Target, a DUF3263 domain-containing protein from Actinomycetes: MTTDGHQPLSERDRAIIRAAAGTHRDASEELAALTYASGMSLAKTWQRLAELMADQEAWEAEPVAMDLLQRRRRATGARGRRRSTSGA

Starting design, a 71-residue minibinder: SDEIERFVERLARRARELASAGYSLEDILDALFEMLMEFRARRGGDMSPEEEERFDREVDRIVERAIAAAQ

Folding the sequences together gives this model.
Amino acid sequence: MTTDGHQPLSERDRAIIRAAAGTHRDASEELAALTYASGMSLAKTWQRLAELMADQEAWEAEPVAMDLLQRRRRATGARGRRRSTSGA
Amino acid sequence: SDEIERFVERLARRARELASAGYSLEDILDALFEMLMEFRARRGGDMSPEEEERFDREVDRIVERAIAAAQ
């Protein structure tokens, strides 16, 4: 009960984070899930997600989802590298 | 403003470049997300409410076109 006295992430914030970290059939479904979770335009949803990824409280609340998001950005944003090599 | 229009044009061009290079829609959208984050961080929120609404519409339109092109 002692954790109830603080201002946790909003329910919307958590829904946005989870939608972003979730497994989706394709990118179109991911975007639909994000905007559905947020109830906002994509641009505003993306801006909120970026703020949450910089928010320590959000990381403490959703550490696995945030780690997945960070890993995905590395895999895709690094000049599109990932055509070939696998481990070893 | 001219800065906003230039950014929107750059965003649209980047989406087309990545599509032409064969990147997946997911990769394209992640790249656009990163560009948007950097732009907003640099501006510090100078847009008027009217500019912000127009900016949001233009970003959404760019993404919708990227999705359509990927199908």

The site is mostly helical. On the target, L31, L42, A43, W46, L49, A50 and M53 offer nonpolar surface, alongside polar S41, Q47 and T76 and charged E30, K44, R72 and R73. The binder approaches with its second and third helices. Every structure here is modelled, and every verdict on binding comes from computation rather than experiment. Each step modifies the current lead, at first the starting design, and is compared with it.

What does E34→D do in the binder's second helix?

Result: The design ranks about the same, and the substitution is not kept. E34 only grazes the target's R73, whereas the shorter aspartate forms a salt bridge with it. Binder L25 also gains contact with target S28, but these additions bring no net benefit.

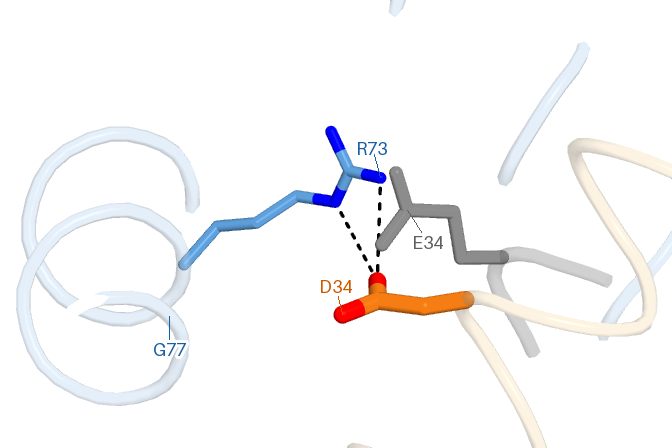
E34→D near target R73 and G77, with the old side chain gray, the new one orange and target residues blue. These views use one predicted model apiece and draw its polar contacts as dashes; the description keeps to bonds found in a majority of the models.

How does L36→I, in the same helix, compare?

Result: It scores level with the current lead, which stays. Both isomers rest against the target's W46, so this contact appears to accept either shape. Elsewhere, binder D60 loses its hydrogen bond to the backbone of target A43.

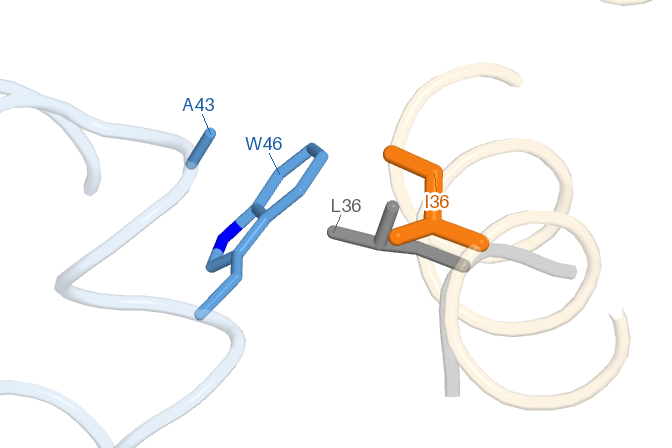
L36→I with target A43 and W46.

What happens with R40→Y, further along the second helix?

Result: The design is predicted to bind far better and becomes the current lead. Arginine hydrogen-bonds to the target's Q47, while tyrosine lies against that residue instead. A broad, fairly rigid ring may cover this surface more effectively than a flexible charged chain.

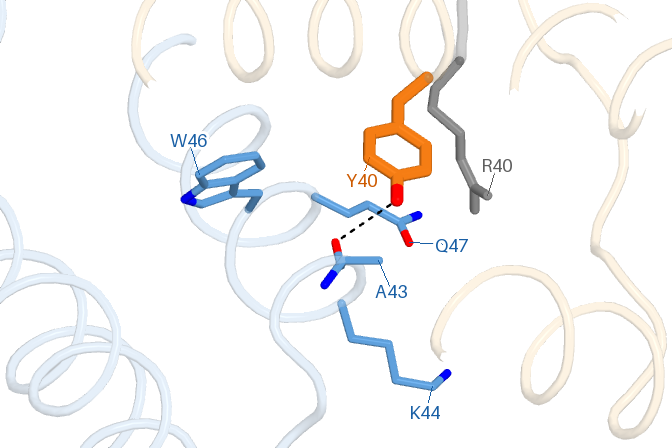
R40→Y with target A43, K44, W46 and Q47.

How does the third helix take F55→D, D60→N and I67→L together?

Result: The variant ranks far worse and is dropped. Beforehand, F55 has no consistent target contact, and D60 and I67 only brush target L42 and L31, respectively. Afterwards the complex cannot be modelled reliably, so there are no new contacts to read and no way to single out a cause.

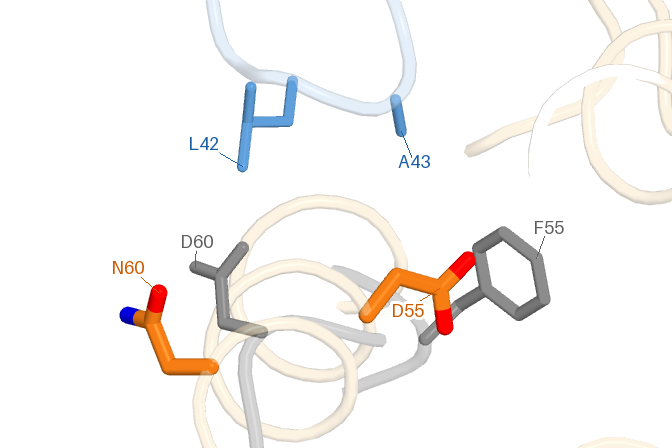
D60→N and F55→D with target L42 and A43.

What about V59→L alone, also in the third helix?

Result: This scores below the current lead and is not kept. Valine sits against the target's A43; leucine does too and also reaches W46, while binder E26 gains a salt bridge to target R72. The added contacts do not explain the decline, though the space may simply suit a compact side chain.

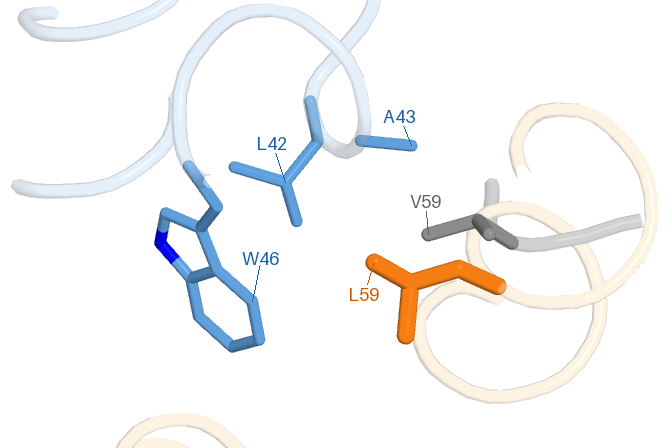
V59→L with target L42, A43 and W46.

Where does the combination E34→S, F55→Y and V63→Q land?

Result: It ranks far lower and is discarded, with no dependable placement on the target. In the current lead, E34 forms a salt bridge with target R73, F55 makes no lasting contact, and V63 nestles against target L42 and W46. Removing a charge pair or putting an amide on nonpolar surface could each hurt, but the step does not separate them.

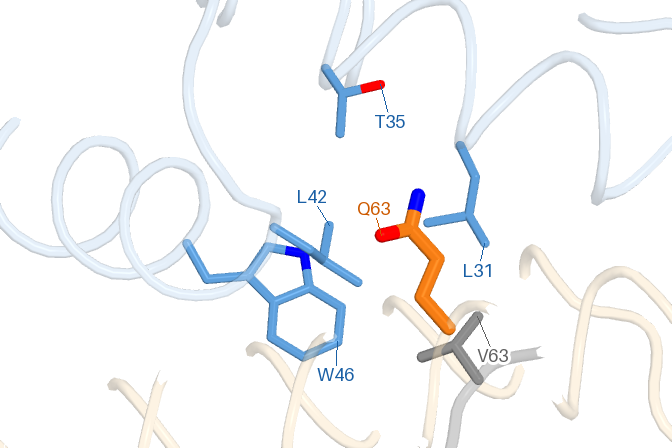
V63→Q with target L31, T35, L42 and W46.

What follows from F33→W, in the middle of the second helix?

Result: Predicted binding is far worse, so phenylalanine stays. F33 fits against the target's W46, L49, A50 and M53. Tryptophan gives up A50, reaches R73 and hydrogen-bonds to the W46 backbone. Around target R73, binder D30 gains a salt bridge, while E34 loses its own and M37 loses contact. The larger ring probably disturbs a close fit.

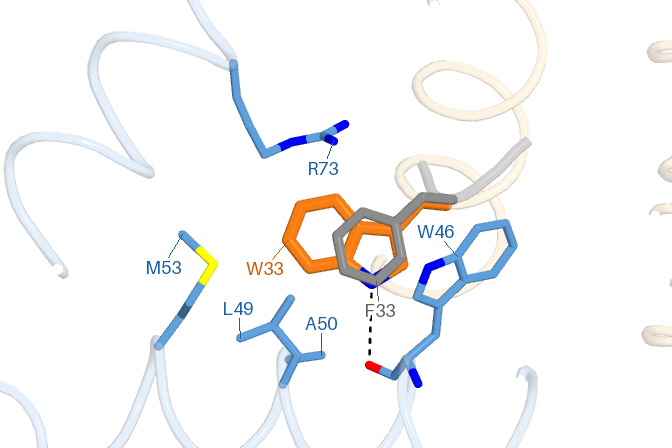
F33→W with target W46, L49, A50, M53 and R73.

And F33→V at the same position?

Result: The design ranks worse and is set aside. Valine retains target W46 but no longer reaches L49, A50 or M53. The binder shifts, its M37 meeting target L49 and its L32 leaving W46. With tryptophan also falling short, this patch seems to prefer phenylalanine's particular size and shape.

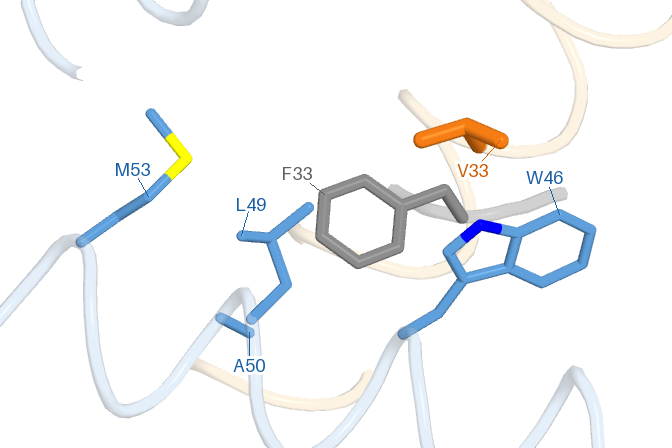
F33→V with target W46, L49, A50 and M53.

How do E26→Q, L29→M and F33→N fare together in the second helix?

Result: They score far below the current lead and are not adopted. Originally E26 touches target A27, L29 lies against L31 and W46, and F33 covers the nonpolar patch beside W46. The variant has no trustworthy modelled position. A small polar asparagine at 33 is a plausible cause, given the earlier substitutions there, but it is not tested alone.

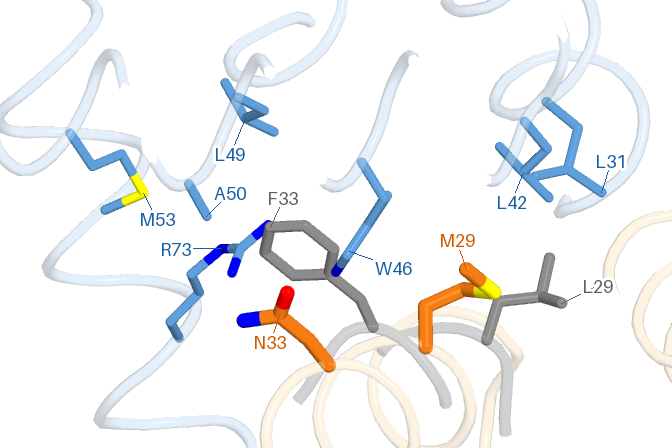
F33→N and L29→M with target L31, L42, W46, L49, A50, M53 and R73.

What does E34→D do now that the binder carries Y40?

Result: It ranks higher and becomes the current lead. Glutamate here both leans on the target's R73 and forms a salt bridge with it; aspartate keeps just the bridge. Binder L32 also loses contact with target W46. The contacts give no clear reason for the gain, although a shorter chain has less freedom to lose on pairing. This substitution was neutral earlier, so its background appears to matter.

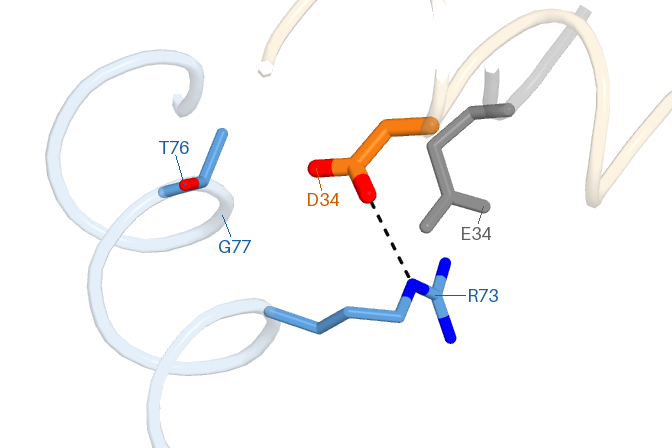
E34→D with target R73, T76 and G77.

What comes of E26→F, L29→I and D34→E?

Result: The variant is predicted to bind worse, and the current lead stands. Where E26 skims target A27, phenylalanine contacts the target's D26, A27 and E30. Isoleucine keeps leucine's partners, target L31 and W46. Glutamate at 34 loses the salt bridge to target R73, and binder D30 comes close to the like-charged target E30. These electrostatic costs may outweigh the ring's added contact.

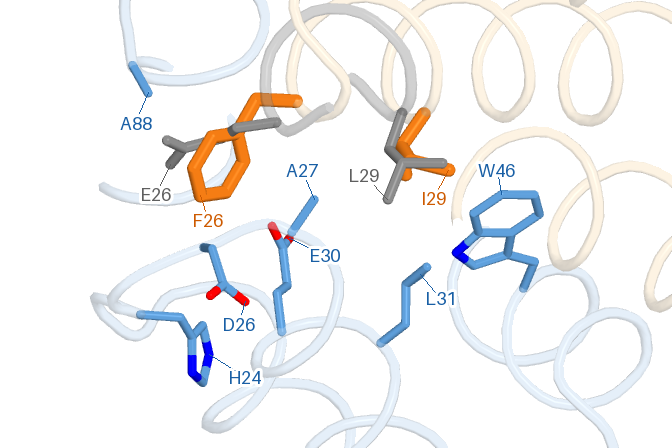
E26→F and L29→I with target H24, D26, A27, E30, L31, W46 and A88.

What is the effect of L32→K in the second helix?

Result: It ranks far worse and is rejected. L32 makes only glancing contact with the target's W46, yet with lysine no reliable complex emerges. A charge may be poorly tolerated beside this nonpolar surface, or leucine may help hold the binder's own helices together.

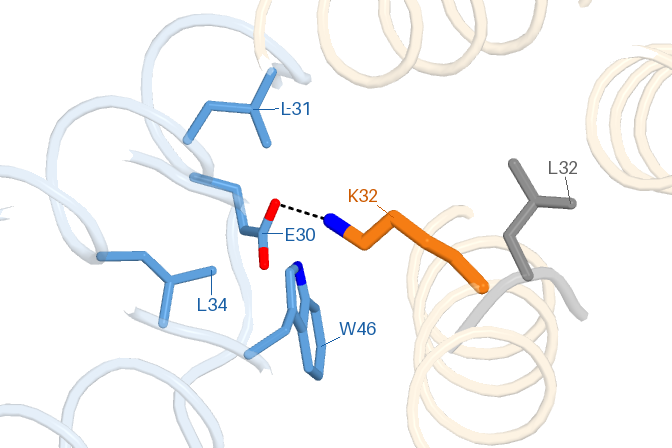
L32→K with target E30, L31, L34 and W46.

How does the design respond to D30→T, F33→L and D56→G?

Result: It scores far below the current lead, so none is kept. Threonine still touches target T76 but lacks D30's salt bridge to R72. Leucine holds target W46 while losing L49, A50 and M53. Glycine, in the third helix, loses D56's salt bridge to target K44 and most of its contact with A43, and may also loosen the helix. Any of these could contribute.

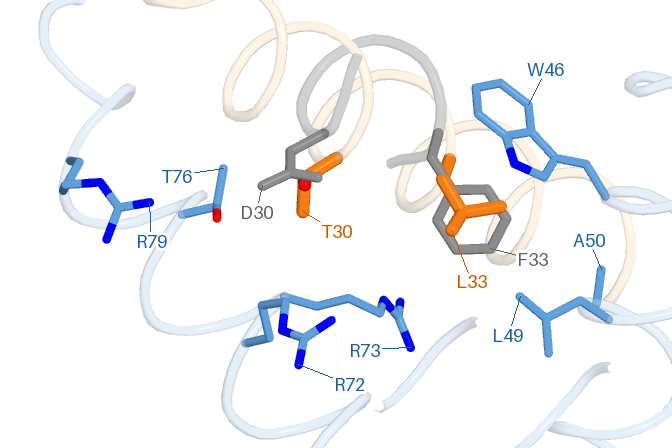
F33→L and D30→T with target W46, L49, A50, R72, R73, T76 and R79.

What does M35→R change in the second helix?

Result: The design ranks lower, and methionine stays. Neither side chain has a persistent target contact, so the effect is presumably indirect. Binder D30 loses its salt bridge to target R72, while binder Y23 and F33 gain contact with target R82 and R73, respectively.

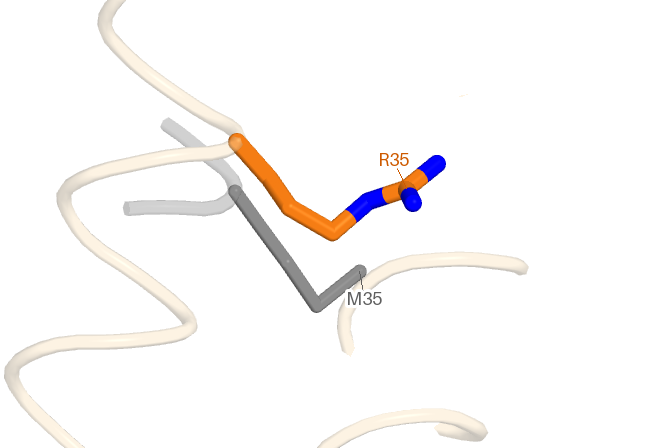
M35→R, with no target residue near enough to be drawn.

What happens when D27→Y, D34→H and D60→V are combined?

Result: The design is predicted to bind far worse and is not carried forward. D27 trades a salt bridge with target R79 for tyrosine contacts with G77 and G80. Histidine at 34 loses the bridge to target R73, and valine cannot reproduce D60's hydrogen bond to the target's A43 backbone. The binder also moves. Losing these polar anchors together is a likely explanation.

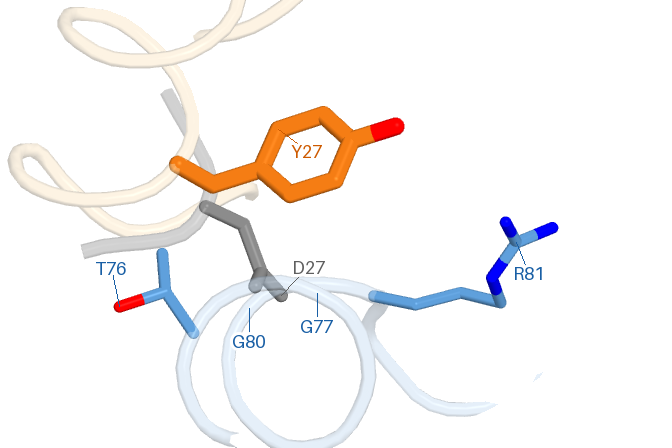
D27→Y with target T76, G77, G80 and R81, the old binder overlaid on the new pose.

How does the set S20→D, Y40→R and D56→N compare?

Result: It ranks about even, leaving the current lead in place. Position 20, in the first helix, stays clear of the target. Arginine replaces tyrosine's contacts with target Q47 and A50 with a hydrogen bond to Q47 and a salt bridge to E51. N56 keeps target A43 and swaps the K44 salt bridge for a hydrogen bond to Q47. These new polar links may offset the loss of the ring.

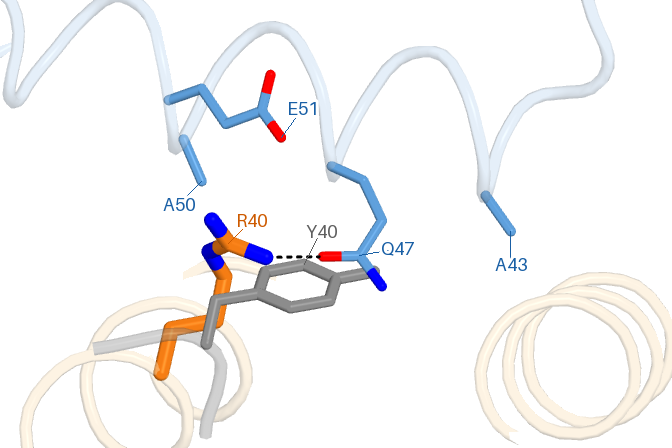
Y40→R with target A43, Q47, A50 and E51.

What about D60→Q on its own, in the third helix?

Result: This scores far below the current lead and is dropped. Aspartate hydrogen-bonds to the backbone of target A43, whereas glutamine only brushes S41, L42 and A43. Binder D30 also loses its bridge to target R72. A short, negatively charged side chain seems well suited to the backbone NH groups where this target helix begins, consistent with the poor showing of the combinations containing N60 or V60.

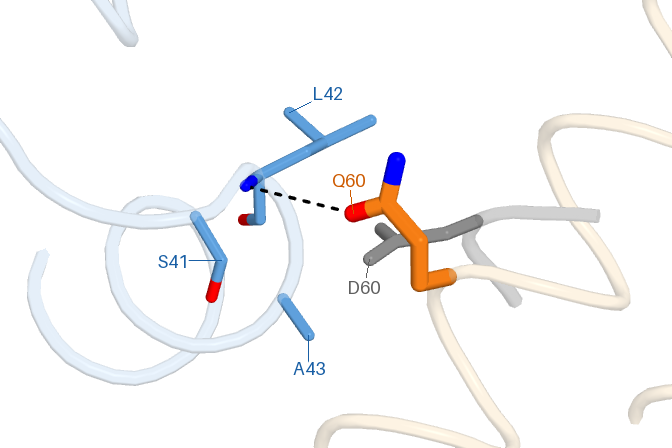
D60→Q with target S41, L42 and A43.

Where do E26→Q, M37→V and D56→N leave the design?

Result: It ranks better and becomes the current lead, carrying all three. Like glutamate, Q26 touches the target only lightly, but it removes a negative charge near target E30. V37 keeps target R73 while giving up A50 and M53. N56 stays against target A43 and exchanges the K44 salt bridge for a hydrogen bond to Q47. Binder E52 likewise switches from K44 to Q47, and D60 adds a hydrogen bond to target S41. This reorganized network may account for the gain, though no single substitution can be credited.

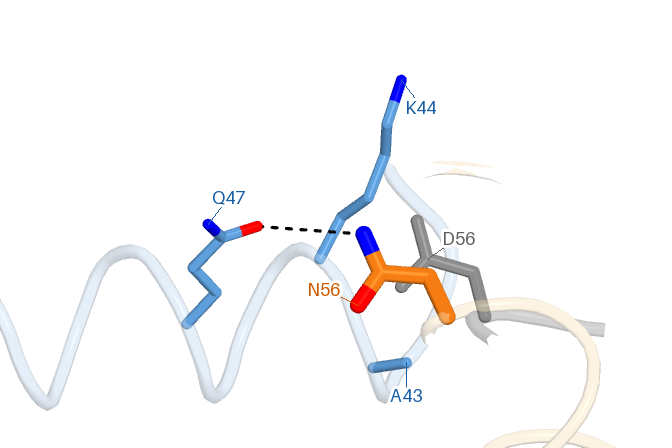
D56→N with target A43, K44 and Q47.

What do L18→E, L29→M and D34→E do together?

Result: The variant scores on a par with the current lead and is not kept. L18 in the first helix has no regular target partner, while glutamate forms a salt bridge with target R79, though binder R14 also comes near that positive charge. Methionine at 29 keeps target W46 and trades L31 for A27 and E30. E34 maintains the bridge to target R73, and binder I67 loses target L31. Gains and losses apparently cancel.

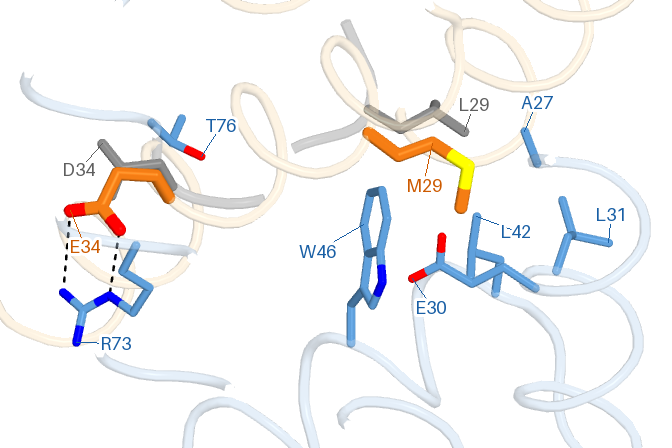
L29→M and D34→E with target A27, E30, L31, L42, W46, R73 and T76.

The best design overall carries E26→Q, E34→D, M37→V, R40→Y and D56→N. It ranks far better than the start, and its interface is predicted with confidence.

Final sequence: SDEIERFVERLARRARELASAGYSLQDILDALFDMLVEFYARRGGDMSPEEEERFNREVDRIVERAIAAAQ

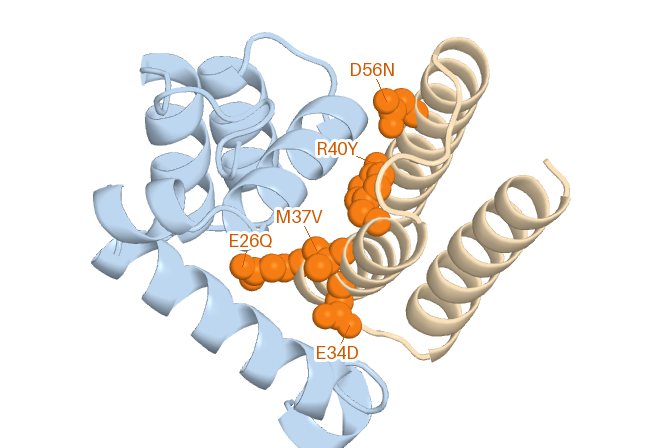
The whole final complex, with the target pale blue, the binder pale orange and the side chains that differ from the start as orange spheres.

The predictions favor a closely fitted nonpolar center around the target's W46, built from binder L29, L32, F33, L36 and V63, with L25, V59 and I67 extending it over target A27, A43 and L31. Phenylalanine is preferred at 33, where it also reaches target L49 and M53, and valine over leucine at 59. Position 36 accepts leucine or isoleucine. Tyrosine at 40, covering target Q47 and A50, gives the largest gain from a single substitution, although arginine keeps pace in one combination.

Around that center, the models favor short polar side chains: binder D30 and D34 paired with target R72 and R73, and D60 hydrogen-bonded to target S41 and the backbone of L42 and A43. Binder N56, bonded to target Q47, is supported only as part of a group with Q26 and V37. The predictions argue against a larger or smaller residue at 33, lysine at 32, arginine at 35, glutamine at 60 and stripping away the acidic anchors together. Extra contacts alone do not reliably improve predicted binding to this target.